# An antibody Fv against an Lrp/AsnC ligand binding domain

Let's begin with the surface our antibody covers: a helix, the loop leading into it, and a second loop nearby. It belongs to an Lrp/AsnC ligand binding domain-containing protein from Salibaculum, and our sequence may be just one domain of that protein.

Here is the target: MKTCVFVQIRCRPGTTYRVADAIALKEIHSELYSTSGEWDLLMKLYVPEAADVGRYINENLLDIDGIERSLTTLTFKAF

And here is the starting Fv: VH: QVQLQQWGAGLLKPSETLSLTCGVYGEPLRGSIWSWVRQPPGKRLEWIGEILRTGTVLYHPSLKSRVTISLDMSKNQFSLNLTSVTAADTAVYFCARLHNGPFDGLDPWGQGTLVTVSS VL: DIQMTQSPSFVSASVGDRVTITCRASQGISSYLAWYQQKPGKAPKLVIYAASKLQSGVPSRFSGSGSGTEFTLTISSLQPEDFATYYCQHTGEFSSFGQGTKLEIK

Co-folded model of the target and the binder:
Amino acid sequence: MKTCVFVQIRCRPGTTYRVADAIALKEIHSELYSTSGEWDLLMKLYVPEAADVGRYINENLLDIDGIERSLTTLTFKAF
Amino acid sequence: QVQLQQWGAGLLKPSETLSLTCGVYGEPLRGSIWSWVRQPPGKRLEWIGEILRTGTVLYHPSLKSRVTISLDMSKNQFSLNLTSVTAADTAVYFCARLHNGPFDGLDPWGQGTLVTVSS
Amino acid sequence: DIQMTQSPSFVSASVGDRVTITCRASQGISSYLAWYQQKPGKAPKLVIYAASKLQSGVPSRFSGSGSGTEFTLTISSLQPEDFATYYCQHTGEFSSFGQGTKLEIK
């Protein structure tokens, strides 16, 4: 069983396309969008059941240059 | 060590299509972001565009309607096409590699190709 | 659309002098700035990346500093081979170059 999470990503100026490119190469996301507002990208992914969600996200995003900050939102039930 | 070598026609008439190719030696295309830059005689360098590792292409807005950058993975080459050229497109054209994300500059560069568009 | 402005356009200096070239961005670019050296008839050569990191093979007399909107390239003791034109570049997406600074050695 996998946990569905959403990650909002704020990118440093001039980096959003290159950050999205780097995320896509990680092949962890099910969906990835550019968004308006305070956040630049929205990622949907499924985290393995045995994994610590925070560590899993950090380990996959830590080496991507251009990410200023991120916000992970856990989900509990799909309707 | 990565080396870039470029080729293509250097003399064009107005309205023709500029076509340049950059051969990449010492690494596969897949690992890097590849760019084209031009320099009109006596003027500053101008970024034309780049192709990202996933195949997304970014173009300078002033050239977007006329420019195409593409990859040929089988030949380990990437190319530049610029349609409907005018004298304003006369420049030395360079291919270059952007190895890592937005902190890195362009290294290495191709040797440059002078493209002259007759008046 | 980020514009890069260099100053001065021209530097005339002697061997051994300290030379400083400034680059200003029209809006904040973090540390996404590179410096290039270009000699006549040649492709540009990367000197500094990420505003302050020295490219491999570049002499340690070259240094870069700055962040945000203002950046400098410094040559601490000018050598004859440093005669060239120097360009800064905003290295982010839709990148742009400064107009160049021509360094002449007396």
């Amino acid at each position: 069983m996998k946990t569905c999470v959403f990650v909002q990503i704020r990118c440093r100026p001039g980096t959003t396309y290159r950050v999205a490119d780097a995320i896509a190469l990680k092949e962890i996301h099910s969906e990835l969008y550019s968004t308006s507002g305070e956040w630049d990208l929205l990622m949907k992914l499924y985290v393995p059941e045995a994994a610590d969600v925070g560590r899993y996200i950090n380990e996959n995003l830590l080496d991507i240059d251009g990410i200023e900050r991120s916000l992970t939102t856990l989900t509990f039930k799909a309707f | 060590q990565v080396q870039l070598q470029q080729w293509g026609a250097g003399l064009l008439k107005p309205s023709e299509t500029l076509s340049l190719t950059c051969g990449v030696y010492g690494e596969p295309l897949r690992g890097s972001i590849w760019s084209w830059v031009r320099q009109p005689p006596g003027k500053r360098l101008e970024w034309i565009g780049e192709i990202l590792r996933t195949g997304t292409v970014l173009y300078h807005p002033s050239l977007k309607s006329r420019v195409t950058i593409s990859l040929d993975m089988s030949k380990n080459q990437f190319s530049l096409n610029l349609t409907s050229v005018t004298a304003a497109d006369t420049a030395v054209y360079f291919c270059a590699r952007l190895h890592n994300g937005p902190f890195d500059g362009l290294d290495p560069w191709g040797q440059g190709t002078l493209v002259t568009v007759s008046s | 659309d980020i514009q890069m402005t260099q100053s001065p356009s021209f530097v005339s200096a002697s061997v051994g002098d300290r030379v400083t070239i400034t680059c200003r961005a029209s809006q904040g670019i973090s540390s996404y700035l590179a410096w290039y050296q270009q000699k006549p008839g040649k492709a540009p050569k990367l000197v500094i990346y990420a505003a302050s990191k020295l490219q491999s093979g570049v002499p340690s007399r070259f240094s870069g500093s700055g962040s945000g909107t203002e950046f400098t390239l410094t040559i601490s003791s000018l050598q004859p081979e440093d005669f060239a034109t120097y360009y800064c570049q905003h290295t982010g997406e839709f990148s742009s170059f400064g107009q160049g600074t021509k360094l002449e050695i007396k």

All structures and outcomes are computed, so every verdict on binding is a prediction from a modeled interface, not a measurement.

HC and LC mark the antibody's heavy and light chains, each numbered sequentially. On the target, the helix presents Thr16, Tyr17, Arg18, Asp21, Ala22, Ala24 and Leu25, while loops supply Arg12 through Thr15, Asp65 and Gly66. We compare each mutant with the parent sequence, meaning the best design so far.

## HC p.Glu50Gly

HC Glu50, in CDR-H2, forms a salt bridge with target Arg18, and we replace it with glycine. Our calculations indicate that this strongly disfavors complex formation. No reliable pose emerges, plausibly because the arginine loses its charge partner.

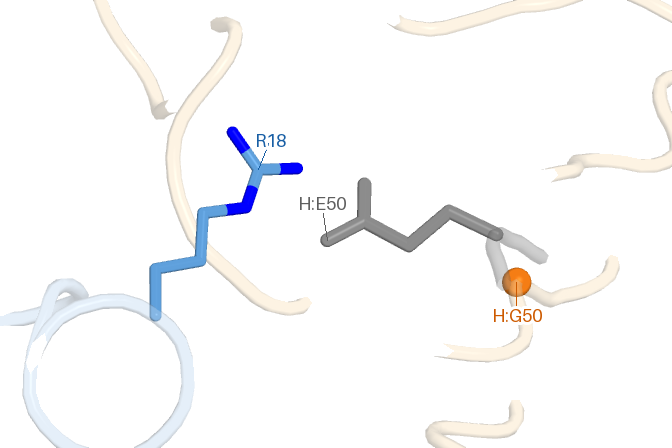
HC p.Gly50 replaces glutamate near target Arg18, with the old side chain gray, the new residue orange and the target blue. Dashes in these pictures mark polar contacts in a single prediction; the text counts only contacts that most of the models share.

## HC p.Glu50Trp

Now the same salt-bridging glutamate becomes tryptophan. With this in place, predicted binding is far weaker than for the parent sequence, and the complex again cannot be modeled with confidence. Since both a tiny and a bulky replacement fare badly, the missing negative charge is the likely explanation.

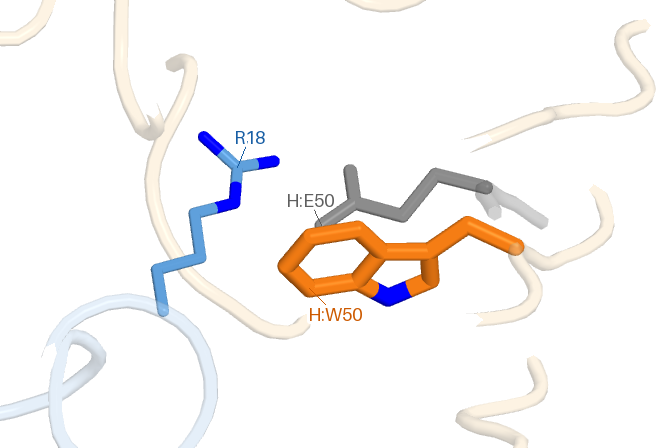
HC p.Glu50Trp is shown with target Arg18.

## HC p.Gly101Tyr

We change HC Gly101, a CDR-H3 residue without steady target contact, to tyrosine. The predicted grip loosens. The tyrosine does reach the target, packing against Ala22 and hydrogen bonding to the backbone of Asp21 and Ala22. These gains don't explain the decline, though accommodating the ring may shift the antibody unfavorably.

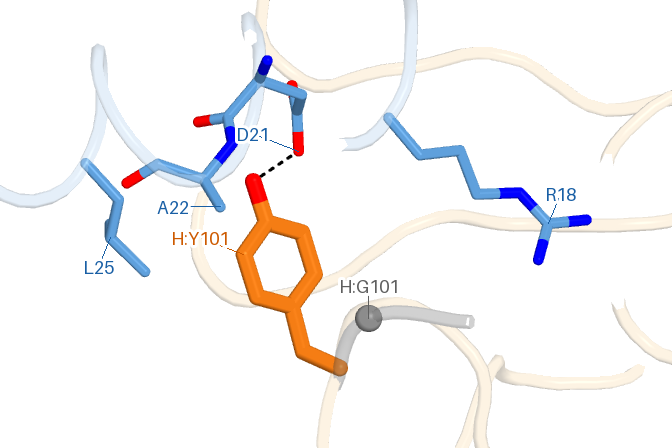
HC p.Gly101Tyr is shown with target Arg18, Asp21, Ala22 and Leu25, the old binder laid onto the new pose.

## LC p.Glu93Asn

LC Glu93, in CDR-L3, lies along target Gly14 through Arg18. Its backbone bonds to that of Gly14, and its side chain hydrogen bonds to the backbone of Thr16, Tyr17 and Arg18. Our calculations indicate that asparagine here disfavors the complex.

The Gly14 bond survives, but the side-chain bonds vanish. HC Thr54 also loses some of its hold on target Asp21 and Leu25, while HC Ile33, HC Arg53 and LC Tyr32 gain contacts. The start of a helix exposes backbone NH groups and a partial positive charge, so a carboxylate probably caps it better than a neutral amide.

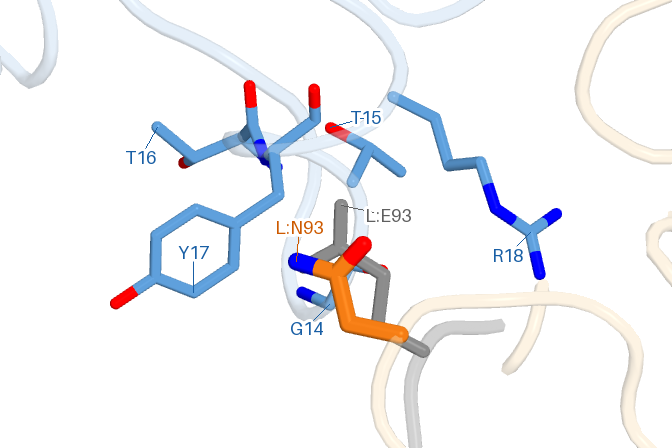
LC p.Glu93Asn is shown beside target Gly14 through Arg18.

## HC p.Leu52Ser

HC Leu52, in CDR-H2, rests against target Tyr17 and Asp21. With serine in its place, binding is predicted to be much weaker. The model finds no trustworthy arrangement, and I infer that a small polar group cannot replace leucine's hydrophobic contact with the helix.

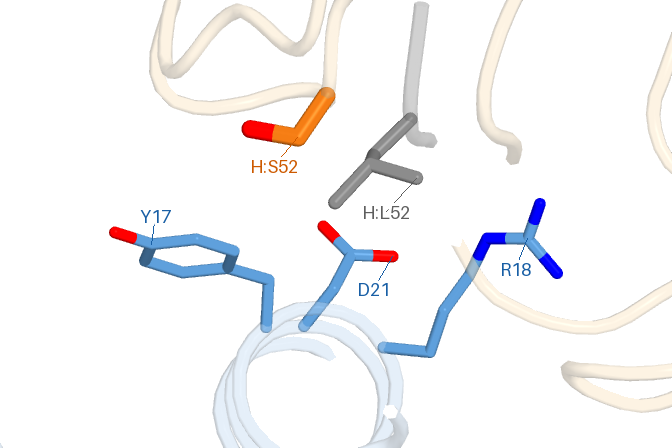
HC p.Leu52Ser is shown with target Tyr17, Arg18 and Asp21.

## HC p.Leu52Gly

Here glycine replaces that leucine, removing the side chain that meets target Tyr17 and Asp21. The modeled grip loosens sharply, and the pose is again uncertain. Glycine adds no hydroxyl, so lost nonpolar bulk is the simplest reading of both mutants.

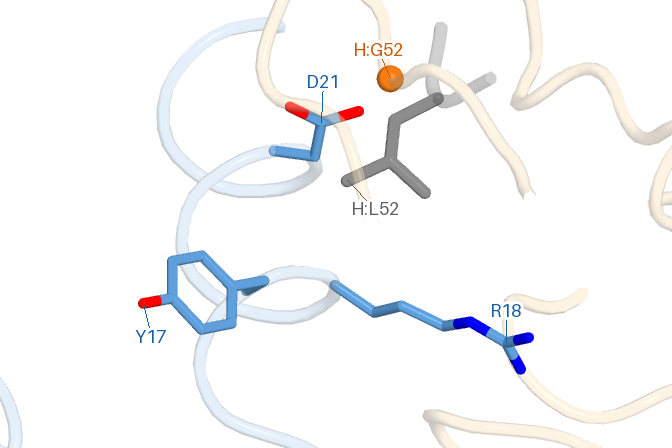
HC p.Leu52Gly is shown with target Tyr17, Arg18 and Asp21.

## HC p.Thr54Phe

HC Thr54, also in CDR-H2, hydrogen bonds to target Asp21 through both backbone and side chain, and touches Leu25. Our calculations indicate that phenylalanine here works against complex formation. The backbone bond remains, the ring lies against target Ala24 and Leu25, and HC Thr56 meets target Tyr17. Apparently that packing cannot repay the loss of the hydroxyl's bond to the aspartate.

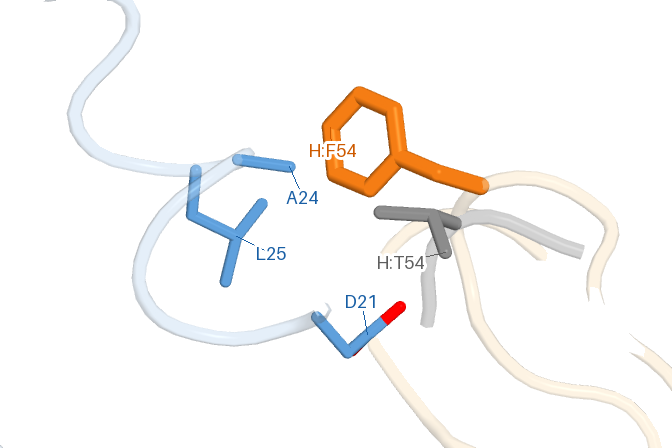
HC p.Thr54Phe is shown with target Asp21, Ala24 and Leu25.

## LC p.Gly28Asp

LC Gly28, in CDR-L1, only grazes target Pro13. With aspartate there, predicted binding is about the same, so we keep the parent sequence. The aspartate stays just as peripheral, which probably explains the tolerance, although LC Tyr32 gains a hydrogen bond to the backbone of target Gly66.

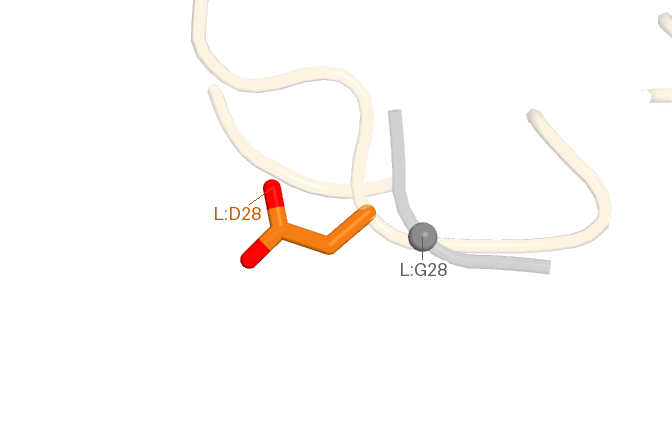
LC p.Gly28Asp is shown with no target residue close enough to draw.

## LC p.Gly92Leu

We put leucine at LC Gly92, which brushes target Gly14 and Arg18 from CDR-L3. The predicted grip tightens, and this mutant becomes the parent sequence. The leucine settles against target Gly14, while LC Tyr32 trades its packing on target Thr15 for a hydrogen bond to Arg12. A target glycine leaves its backbone exposed, and covering it with a nonpolar side chain plausibly helps.

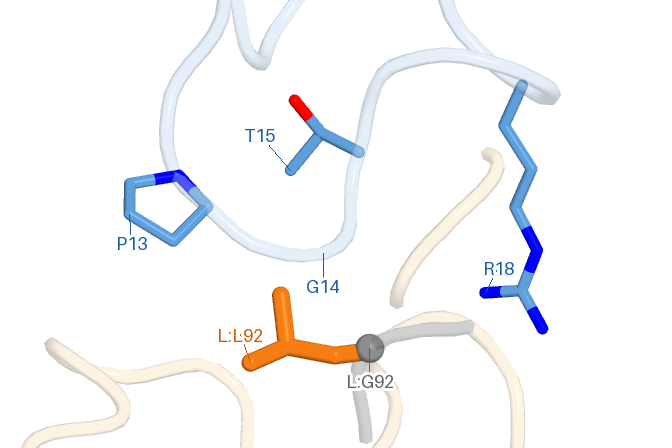
LC p.Gly92Leu is shown with target Pro13, Gly14, Thr15 and Arg18.

## HC p.Arg30Lys, p.Val57Ile and p.Pro102Thr

These mutations arrive together. HC Arg30 in CDR-H1 and HC Val57 in CDR-H2 have no lasting target contact, while HC Pro102 in CDR-H3 leans on target Arg18 and bonds to it through its backbone. Our calculations indicate that the combination favors complex formation, so all three go forward.

HC Thr102 keeps the proline's interactions, and HC Lys30 and Ile57 stay off the target. The contacts don't account for the gain, and we cannot credit any single mutation.

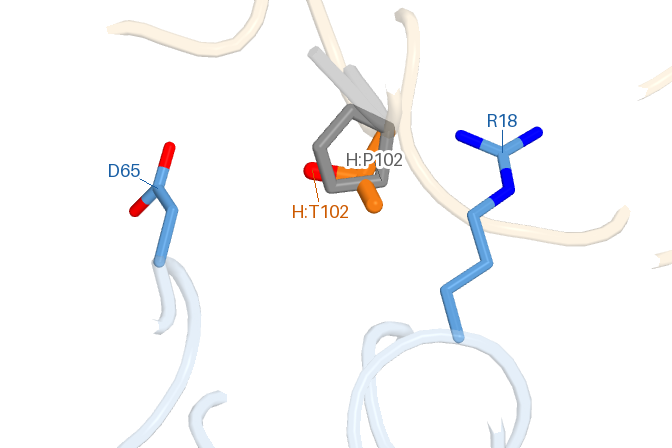
HC p.Pro102Thr is shown with target Arg18 and Asp65.

## HC p.Thr56Ile

HC Thr56, in CDR-H2, makes only glancing contact with target Tyr17. With isoleucine in place, computed binding roughly matches the parent sequence, which we retain. The isoleucine skims target Tyr17 and Asp21, and HC Leu52 picks up target Arg18. The added hydrophobic surface probably buries too little to matter.

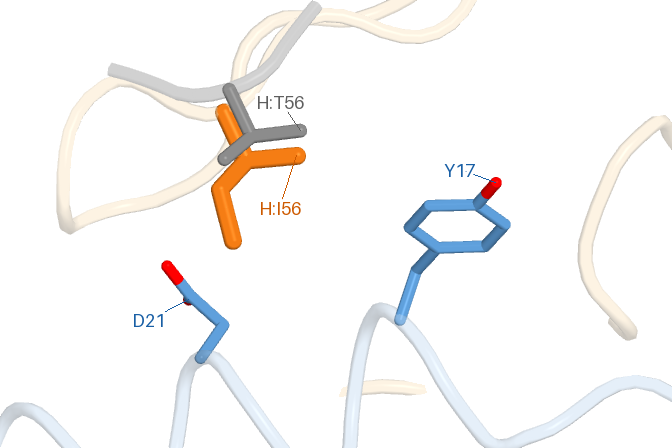
HC p.Thr56Ile is shown with target Tyr17 and Asp21.

## LC p.Glu93Trp

We swap LC Glu93, which caps the target helix, for tryptophan. The predicted grip loosens greatly. Only the backbone bond to target Gly14 and packing against Tyr17 remain. An indole cannot accept hydrogen bonds as a carboxylate does, which likely leaves the helix's NH groups unsatisfied.

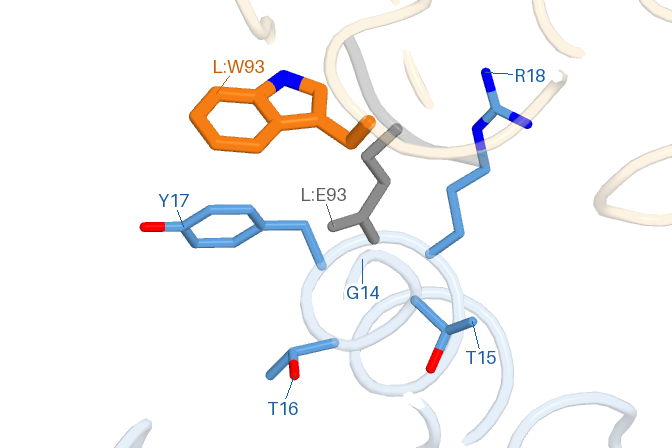
LC p.Glu93Trp is shown beside target Gly14 through Arg18.

## HC p.Gly55Arg

HC Gly55, in CDR-H2, has no consistent contact with the target. Our calculations indicate that arginine here is neutral toward complex formation, and the parent sequence stands. LC Phe94 now meets target Tyr17, but the arginine itself finds no partner and presumably faces solvent.

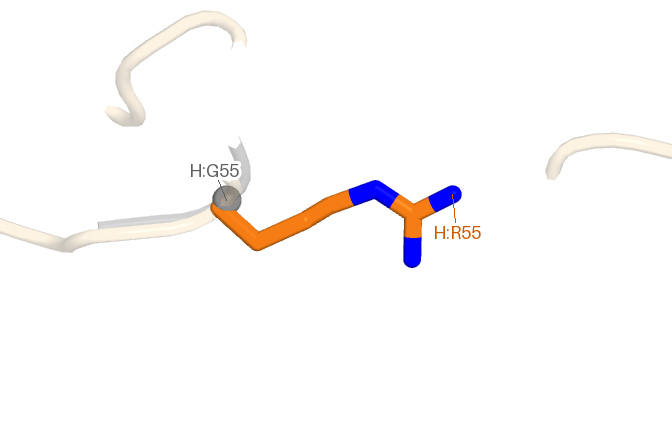
HC p.Gly55Arg is shown with no target residue within drawing range.

## HC p.Leu58His

HC Leu58, in CDR-H2, lies against target Tyr17. With histidine substituted, binding is expected to be weaker. The histidine still touches that tyrosine, and LC Tyr32 regains target Thr15, so no lost contact explains the result. Perhaps a polar imidazole suits the aromatic ring less well than leucine does.

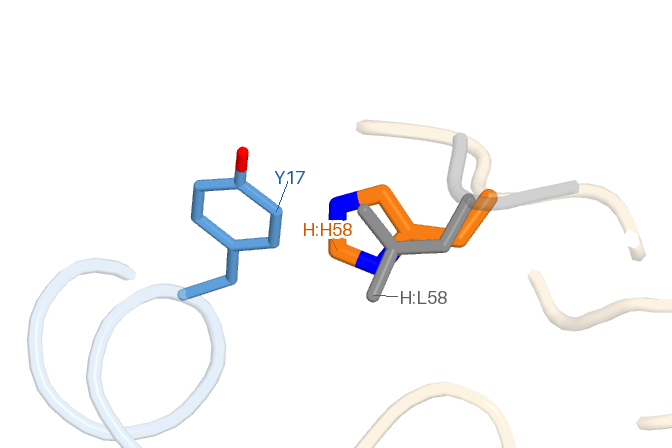
HC p.Leu58His is shown with target Tyr17.

## HC p.Leu58Pro, HC p.Leu98Gly and LC p.Glu93Asp

This mutant alters HC Leu58 against target Tyr17, HC Leu98 in CDR-H3 against target Arg18, and the helix-capping LC Glu93. Together, the mutations loosen the predicted grip.

HC Pro58 still meets the tyrosine, but HC Gly98 loses the arginine. LC Asp93 preserves the cap and forms a salt bridge with target Arg18. Elsewhere, HC Thr54 loses its side-chain bond to target Asp21 and LC Tyr32 its packing on target Arg12, while HC Arg53 and LC Phe94 gain packing. Those losses may outweigh the gains, but we cannot blame one mutation.

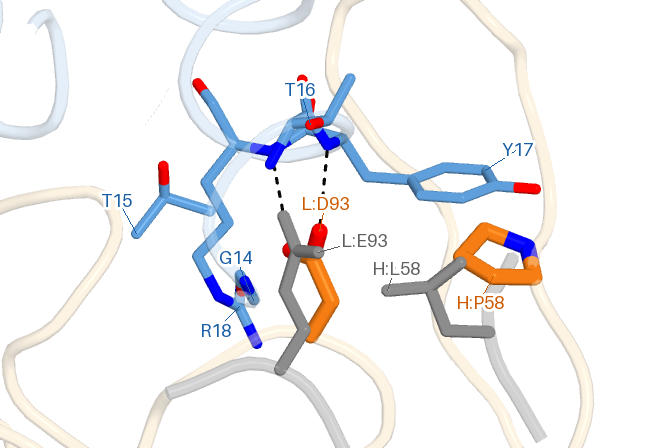
LC p.Glu93Asp and HC p.Leu58Pro are shown with target Gly14 through Arg18.

## HC p.Gly101Asn

We return to HC Gly101, which lacks stable target contact, and try asparagine. Our calculations indicate that this favors the complex, making it the new parent sequence. The asparagine makes no steady contact either, but HC Arg53 now packs against target Asp21, and LC Phe94 against target Tyr17. Both contacts also appear in mutants that bring no gain, so the cause is unclear. A modest side chain may steady CDR-H3 without the displacement tyrosine might cause.

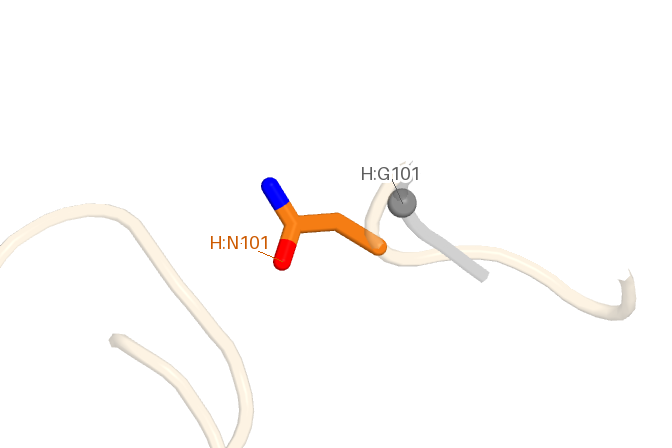
HC p.Gly101Asn is shown with no target residue near enough to include.

## LC p.Ser30Tyr

LC Ser30, in CDR-L1, makes no regular contact with the target. With tyrosine in place, predicted binding is essentially unchanged, and we leave the mutation behind. The ring does reach target Arg12, but contact with a flexible arginine at the rim may be worth little.

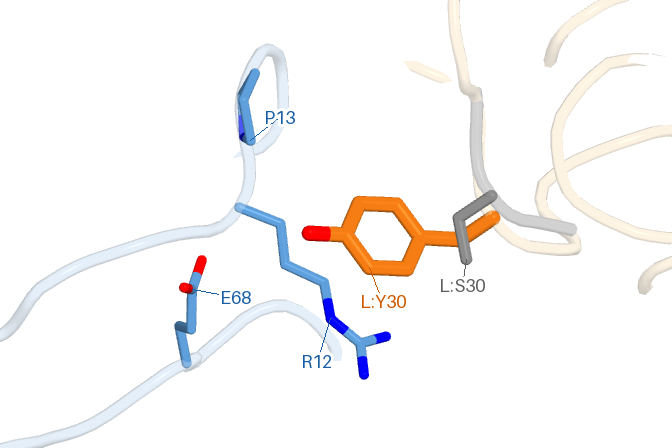
LC p.Ser30Tyr is shown with target Arg12, Pro13 and Glu68.

## LC p.Glu93Phe

Now phenylalanine replaces LC Glu93 at the start of the target helix. The modeled grip loosens drastically. As with tryptophan, the backbone bond to target Gly14 and packing on Tyr17 persist, but the cap disappears. LC Phe94 also loses target Tyr17, while LC Tyr32 gains target Thr15. Once more, missing hydrogen bond acceptors are the likely cause, perhaps compounded by bulk.

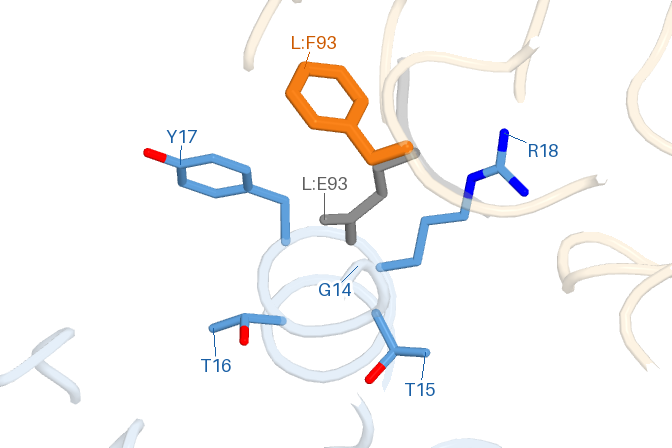
LC p.Glu93Phe is shown beside target Gly14 through Arg18.

## The resulting design

The best design carries LC p.Gly92Leu with HC p.Arg30Lys, p.Val57Ile, p.Gly101Asn and p.Pro102Thr. It is predicted to bind far better than the starting Fv, with a confidently modeled interface.

Its sequence is: VH: QVQLQQWGAGLLKPSETLSLTCGVYGEPLKGSIWSWVRQPPGKRLEWIGEILRTGTILYHPSLKSRVTISLDMSKNQFSLNLTSVTAADTAVYFCARLHNNTFDGLDPWGQGTLVTVSS VL: DIQMTQSPSFVSASVGDRVTITCRASQGISSYLAWYQQKPGKAPKLVIYAASKLQSGVPSRFSGSGSGTEFTLTISSLQPEDFATYYCQHTLEFSSFGQGTKLEIK

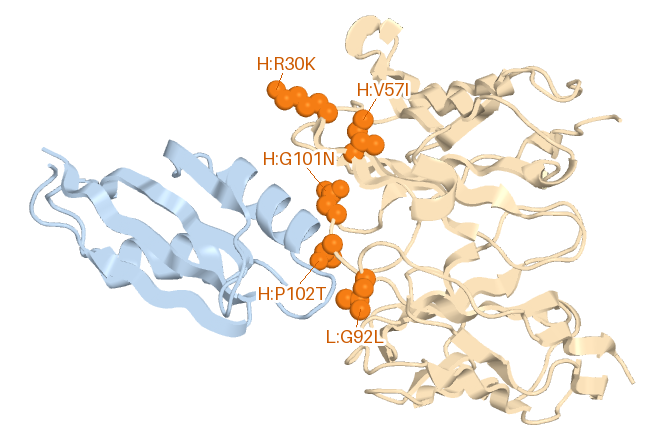
The final complex shows the target in pale blue, the binder in pale orange and side chains that differ from the start as orange spheres.

## What this target wants from a binder

The predictions favor carboxylates at two places: LC Glu93 to cap the target helix, and HC Glu50 to pair with target Arg18. That arginine also receives backbone hydrogen bonds from LC Thr91 and HC Thr102, and packing from HC Leu98 and Phe103.

Around target Tyr17, they favor nonpolar side chains, notably HC Leu52 and Leu58, joined by LC Phe94. Target Asp21 suits polar partners, with HC Arg53 supplying charge and HC Thr54 a hydroxyl. Over the target's loops, LC Leu92 covers Gly14, and LC Tyr32 hydrogen bonds to Arg12 and Asp65. At HC 101, asparagine is preferred to glycine or tyrosine.

The models argue against neutralizing either glutamate, shrinking HC Leu52, placing histidine at HC 58, or trading hydrogen bonding side chains for aromatic bulk. Peripheral positions, LC 28 and 30 and HC 55 and 56, tolerate the mutations tried but offer no predicted gain.